Side-chain swaps in a minibinder against outer membrane protein H

The binder covered a mostly helical surface of outer membrane protein H from Gammaproteobacteria, where polar and charged side chains lay among hydrophobic ones. All structures and binding effects described here were computed, and none was measured.

Target sequence: MRKTWPLILFLFGWILPISNSCAEGKIGYVDMNALINQSPQILAANQTLTTEFEEQNNRISQQEADLQLLENTISKEGNFMTPDKLLELQERTRILDRQVRRAKEDMKDSITIRNSQLVDDVQNKIKTVVAEYAEANGYDAILINAILYANKNIDITDEILQKLRADYSSGE

Starting binder sequence: DLEDDLRELRERFRSMDPDDAAELADMLSAVMQLLKKASEDDGDGDAEFIFELIKLLNAVQQPFFNAQEEEEEEE

Modelled complex:
């Protein structure tokens, strides 16, 4: 009597469970617009803009008030002035008007550049916090744009926003 | 026009509930959209108009941030 031992034992030794030879990626999602618009870092950036340009805005407002005073003086008293005095005031008015327009253009350009810099700084801070959170929590990728559907389990926007608030409170 | 839009946003902000985070978020979006429109290269906004918008944005942002904190504490 020959007992044939089933070859299944040898096949079992050669058939390892290959259930996870491919790494399963952990994917997260953030709403980047929400992070930018609702973070305390953007509030601080906008307060910085207000502080940096307040004096320049006040100077323009004063120049406009001076321009209005010259215009009112010419309008109310011009007919009682000598021709030479009227021409002098009209020329001062033209000069001041040009200075006000130039100052407004310069301020608009400066605000635009400065705002872009500050928003870029906030975006870079957000990217850093997202990367740190992703590494600490084992995420392989974080999506930030147009997705057809995201499970709430992969949406980490609120977690990132809480971290941004904590960093702001500690001065980071 | 831009001046009418700013006046409308200021009136809306004055009349709204400062604890309503959803309405504040809508207000933030509207102010940011107007600021972007005014700041474009061919935009009609001058420097003082843009500065007034930034001040309005700051004024809306503070209570919005406070309202979010209150919602988190209640949970």

The 75-residue binder initially met the target through its third helix and the preceding loop, spanning from target Lys104 and Lys108 to target Gln38 and Arg165. Each variant was built on, and compared with, the best design so far, called the working design.

1. Ala47→Val/Ile50→Lys was predicted to destabilize the complex severely, and no reliable binding mode emerged. Binder Ala47 had rested against target Lys104, Met107 and Lys108, and binder Ile50 against target Lys108 and Ile111. Branched valine may have crowded the first site, or the new lysine may have been repelled by the target's lysines.

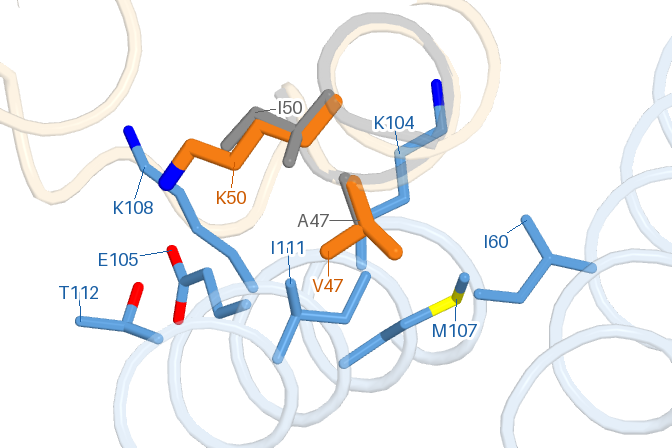
Ala47→Val/Ile50→Lys overlaid on the earlier pose near target Lys104, Met107, Lys108 and Ile111, with old side chains gray, new ones orange and target residues blue. Dashes in these pictures mark polar contacts in a single prediction; the description keeps to bonds found in a majority of the models.

2. Asp46→Tyr/Asn58→Ser was expected to reduce affinity sharply, leaving the binder's placement uncertain. Binder loop residue Asp46 had formed a salt bridge with target Lys104, while binder Asn58 had hydrogen-bonded to target Thr50 and the Asn46 backbone. Tyrosine added bulk and removed the charge, and serine shortened the reach, so either could have been responsible.

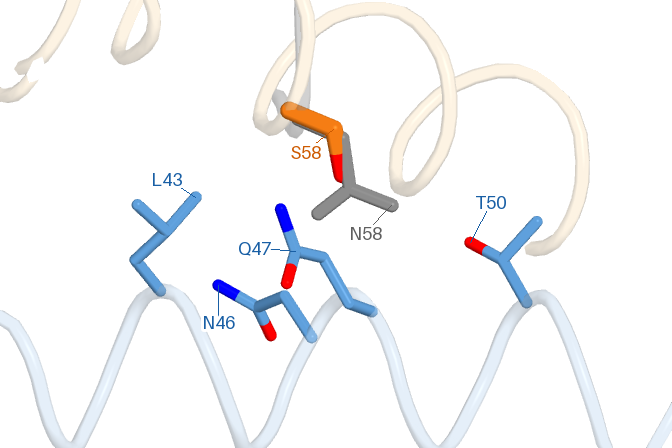
Asn58→Ser overlaid on the earlier pose near target Asn46, Gln47 and Thr50.

3. For Ala47→Lys/Leu57→Phe, a large loss of affinity was predicted, with no dependable docking. The long, positive side chain probably suited the space beside target Lys104 and Lys108 poorly. Phenylalanine also enlarged a third-helix residue that had leaned on target Asn46.

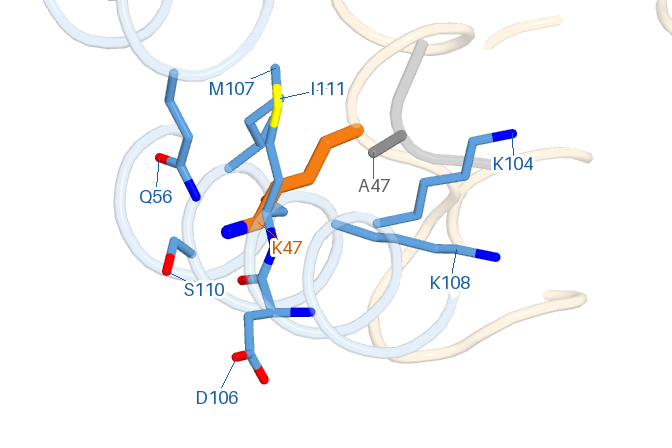
Ala47→Lys overlaid on the earlier pose near target Lys104, Met107 and Lys108.

4. Ile50→Asp/Gln61→Trp was predicted to destabilize the complex greatly, and its arrangement was unresolved. Aspartate removed hydrophobic bulk that had covered target Ile111. Binder Gln61 had touched target Leu43 and hydrogen-bonded to target Asn46, a fit that a large indole ring might not reproduce.

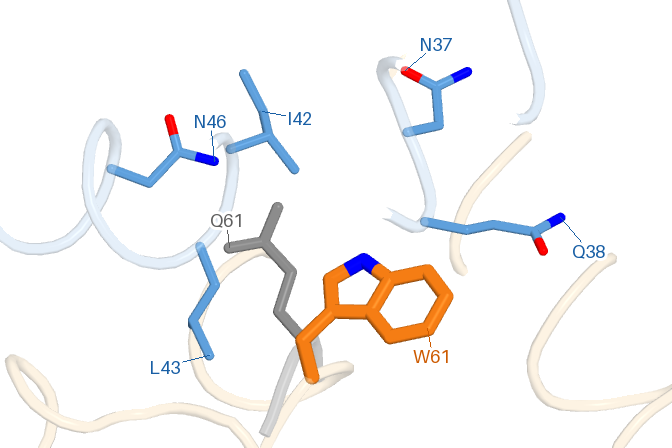
Gln61→Trp overlaid on the earlier pose near target Leu43 and Asn46.

5. Glu48→Leu/Phe51→Tyr was expected to enhance affinity greatly and became the working design. Binder Glu48 had bonded to target Ser61 and Lys104 but sat near the like charge of target Glu64. Leucine traded those interactions for packing against target Asn57, Ile60, Ser61 and Lys104, plausibly relieving repulsion. Tyrosine kept the ring's contacts with target Thr50, Phe53, Glu54, Asn57 and Met107, and added a hydrogen bond to the Thr50 backbone.

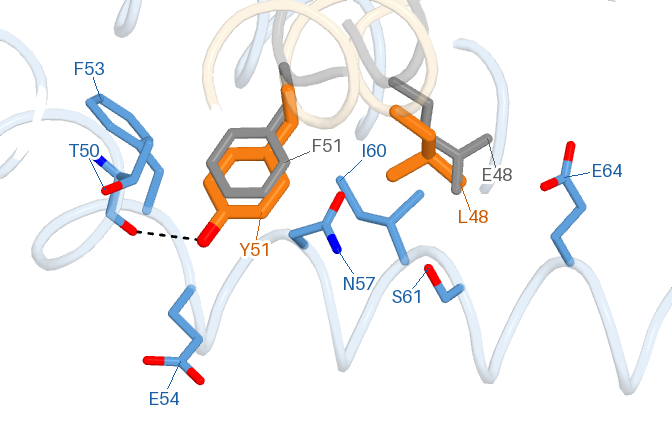
Glu48→Leu/Phe51→Tyr with target Thr50, Phe53, Asn57, Ile60 and Glu64.

6. Ala47→Gly/Phe65→Gln was predicted to stabilize the complex, and both swaps were carried forward. Glycine replaced alanine's packing with a backbone-to-backbone hydrogen bond to target Lys104, perhaps by allowing a closer approach. Binder Phe65 had lain on target Pro40 and Leu43, whereas glutamine touched target Gln38 and bonded to the backbone of target Asn37 and Ser39. Either swap could have supplied the gain.

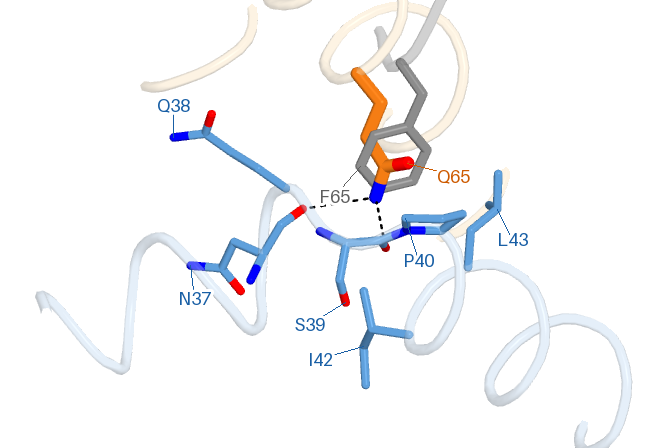
Phe65→Gln with target Asn37, Gln38, Ser39, Pro40 and Leu43.

7. Asp46→Ser/Tyr51→Phe left predicted affinity about unchanged and was not adopted. Serine still touched target Lys104 without the salt bridge, and phenylalanine kept the ring's packing without the bond to target Thr50. Neither polar interaction appeared essential, which suggested that Leu48 had supplied much of the gain in variant 5.

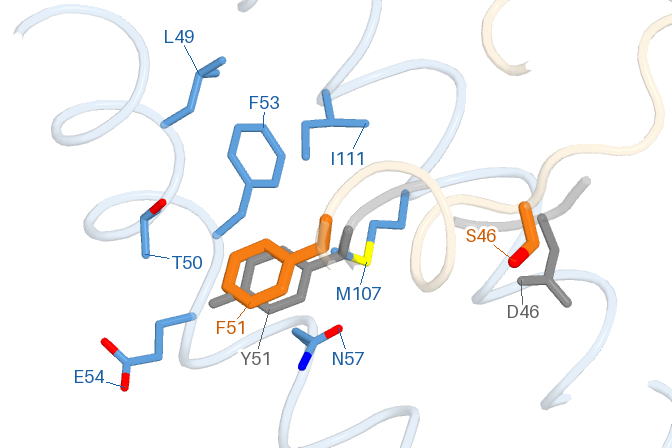
Asp46→Ser/Tyr51→Phe, with target Thr50, Phe53, Met107 and Ile111 drawn.

8. Reduced affinity was expected for Gln65→Lys/Glu72→Asn, which was set aside. Lysine lay against target Pro40 and Leu43 but lacked glutamine's hydrogen bonds to the target backbone. Near the binder's C-terminus, asparagine made no lasting contact where glutamate had paired with target Arg165. Binder Glu69 also lost its salt bridge to that arginine.

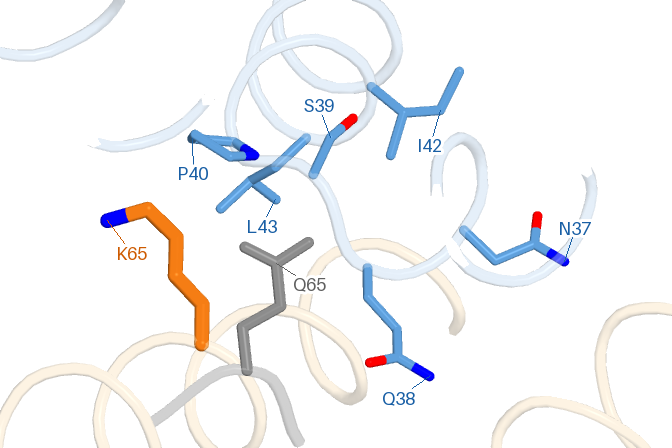
Gln65→Lys with target Asn37, Ser39, Pro40 and Leu43.

9. Leu28→Ser/Asn58→Val was expected to enhance affinity and became the working design. In the binder's second helix, Leu28 had only grazed target Asn37. Serine hydrogen-bonded to it, as did the backbone of binder Ala25 and Ser29, suggesting that the smaller residue let this helix settle closer. Valine gave up asparagine's bond to the target Asn46 backbone and packed against target Asn46 and Gln47.

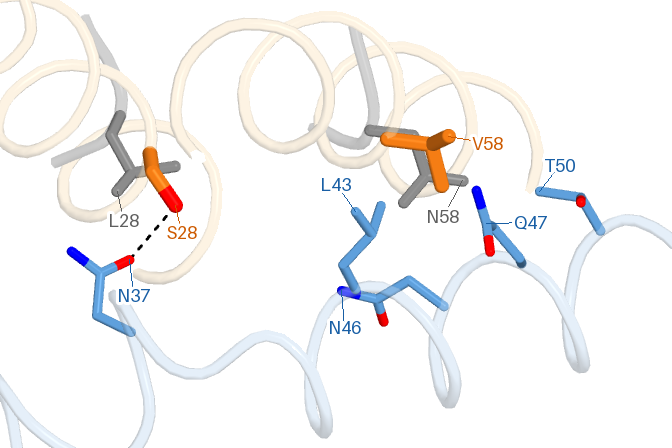
Leu28→Ser/Asn58→Val with target Asn37, Asn46 and Gln47.

10. Met32→Lys/Val58→Glu was predicted to destabilize the complex and was dropped. Lysine hydrogen-bonded to target Asn37, which methionine had packed against. Glutamate bonded to target Thr50 and touched target Leu43 and Gln47, but left target Asn46. The loss of the backbone bonds from binder Ala25 and Ser29 to target Asn37 may have outweighed these additions.

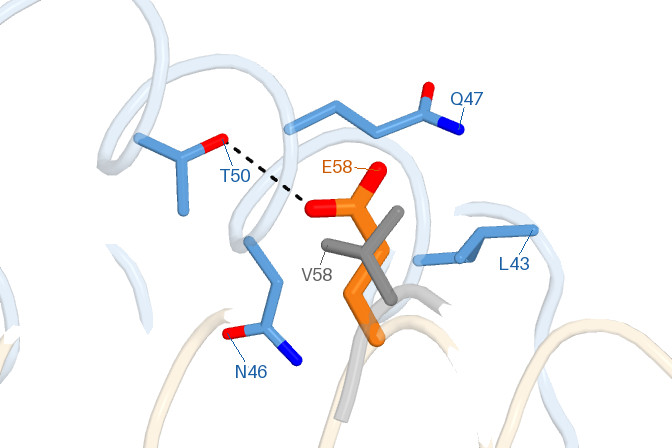
Val58→Glu with target Leu43, Asn46, Gln47 and Thr50.

11. With Leu35→Ile/Glu40→His, no appreciable change in affinity was expected, and the working design stood. Isoleucine, like leucine, merely brushed target Asn115 from the second helix. Loop residue 40, previously without a persistent contact, bonded through its backbone to target Lys108. Both binder positions appeared peripheral.

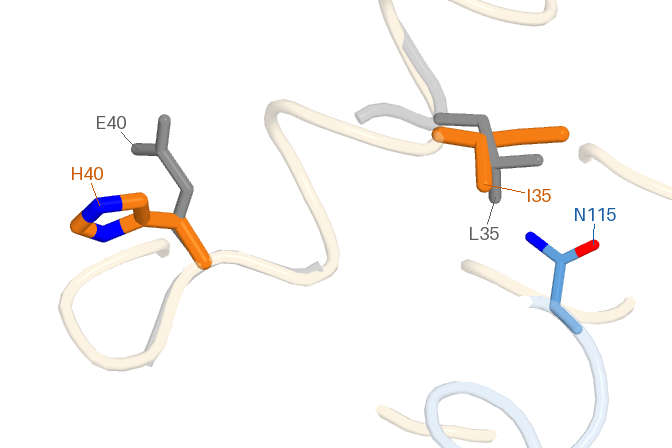
Leu35→Ile/Glu40→His, with target Asn115 drawn.

12. Phe13→Ala/Val58→Glu was expected to reduce affinity and was not kept. Neither residue at position 13, in the binder's first helix, engaged the target, although alanine could have loosened the fold. Glutamate again bonded to target Thr50 and left target Asn46, while binder Ala25 and Ser28 lost hydrogen bonds to target Asn37. The resemblance to variant 10 implicated Glu58, which may have shifted the binder's seating.

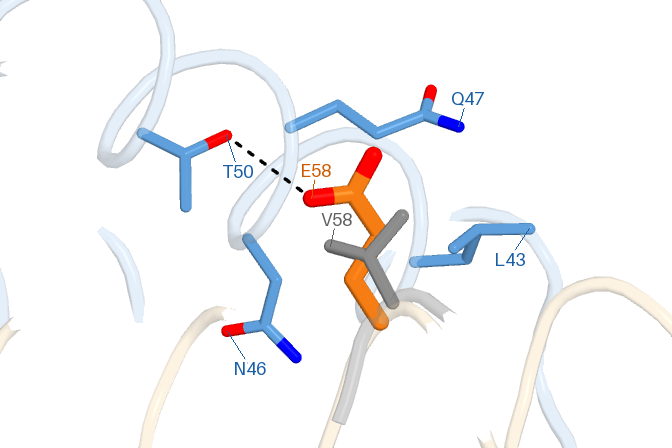
Val58→Glu with target Leu43, Asn46, Gln47 and Thr50.

13. Severe destabilization was predicted for Gly47→Trp/Ile50→Trp, which could not be placed reliably on the target. Binder Gly47 had met the backbone of target Lys104, and binder Ile50 had fitted against target Lys108 and Ile111. Two indole rings probably exceeded the available room.

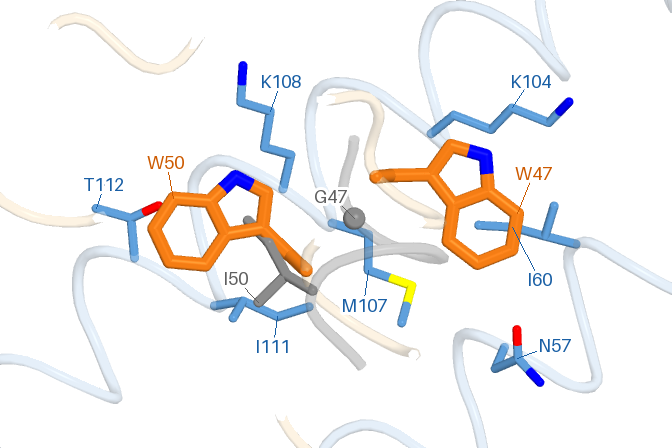
Gly47→Trp/Ile50→Trp overlaid on the earlier pose near target Lys104, Lys108 and Ile111.

14. Tyr51→Phe/Glu72→Leu was predicted to leave the complex about equally stable and was not adopted. Phenylalanine again preserved the ring's packing without the bond to target Thr50. Leucine scarcely reached target Arg165, so the lost salt bridge seemed dispensable. This pointed tentatively to Lys65 as the liability in variant 8.

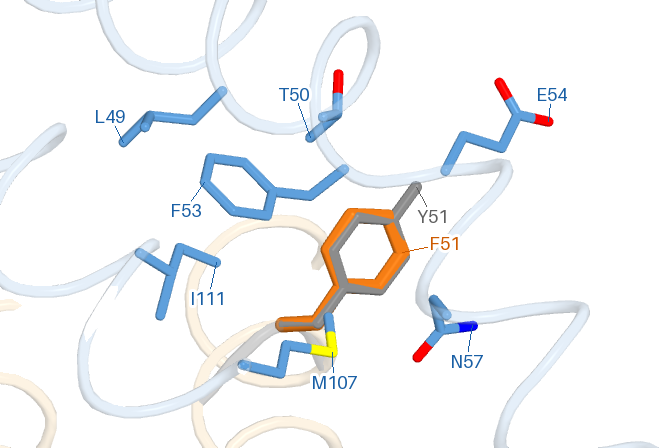
Tyr51→Phe with target Thr50, Phe53, Met107 and Ile111.

15. Ala25→Gln/Tyr51→His was expected to reduce affinity drastically, and no trustworthy arrangement was found. Binder Ala25 had sat against target Gln38, with its backbone bonded to target Asn37, where glutamine may have been too long. Histidine, smaller and more polar than tyrosine or phenylalanine, may also have covered target Phe53, Met107 and Ile111 poorly.

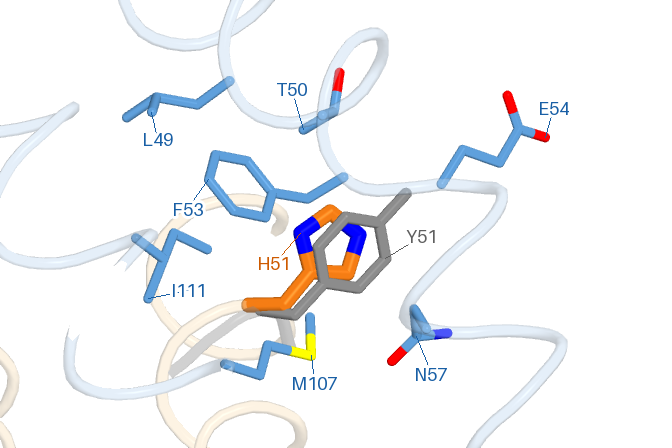
Ala25→Gln/Tyr51→His is represented by Tyr51→His, overlaid on the earlier pose near target Phe53, Met107 and Ile111.

The best design was variant 9, which carried Leu28→Ser/Ala47→Gly/Glu48→Leu/Phe51→Tyr/Asn58→Val/Phe65→Gln. Its interface was modelled with confidence, and its predicted affinity far exceeded that of the starting binder.

Final binder sequence: DLEDDLRELRERFRSMDPDDAAELADMSSAVMQLLKKASEDDGDGDGLFIYELIKLLVAVQQPFQNAQEEEEEEE

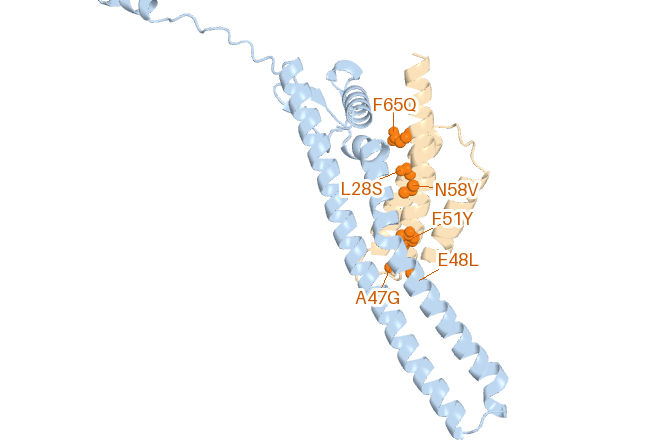
The whole final complex, with the target pale blue, the binder pale orange and side chains that differ from the start as orange spheres.

Because swaps came in pairs, preferences at single positions remained inferences. The predictions favored a hydrophobic core on the binder's third helix: Leu48 against target Ile60, Ile50 against target Lys108 and Ile111, and tyrosine or phenylalanine at 51 over target Phe53 and Met107. They also favored glycine at 47 beside target Lys104 and compact valine at 58 against target Asn46 and Gln47.

At the polar end of the site, the favored binder residues were Ala25 and Ser28 by target Asn37, Gln61 bonding to target Asn46, and Gln65 reaching the backbone around target Gln38. Salt bridges from binder positions 46 and 72 appeared optional. The predictions argued against anything larger than alanine at 47, charge or tryptophan at 50 and glutamate at 48 or 58, and less clearly against histidine at 51 and lysine at 65.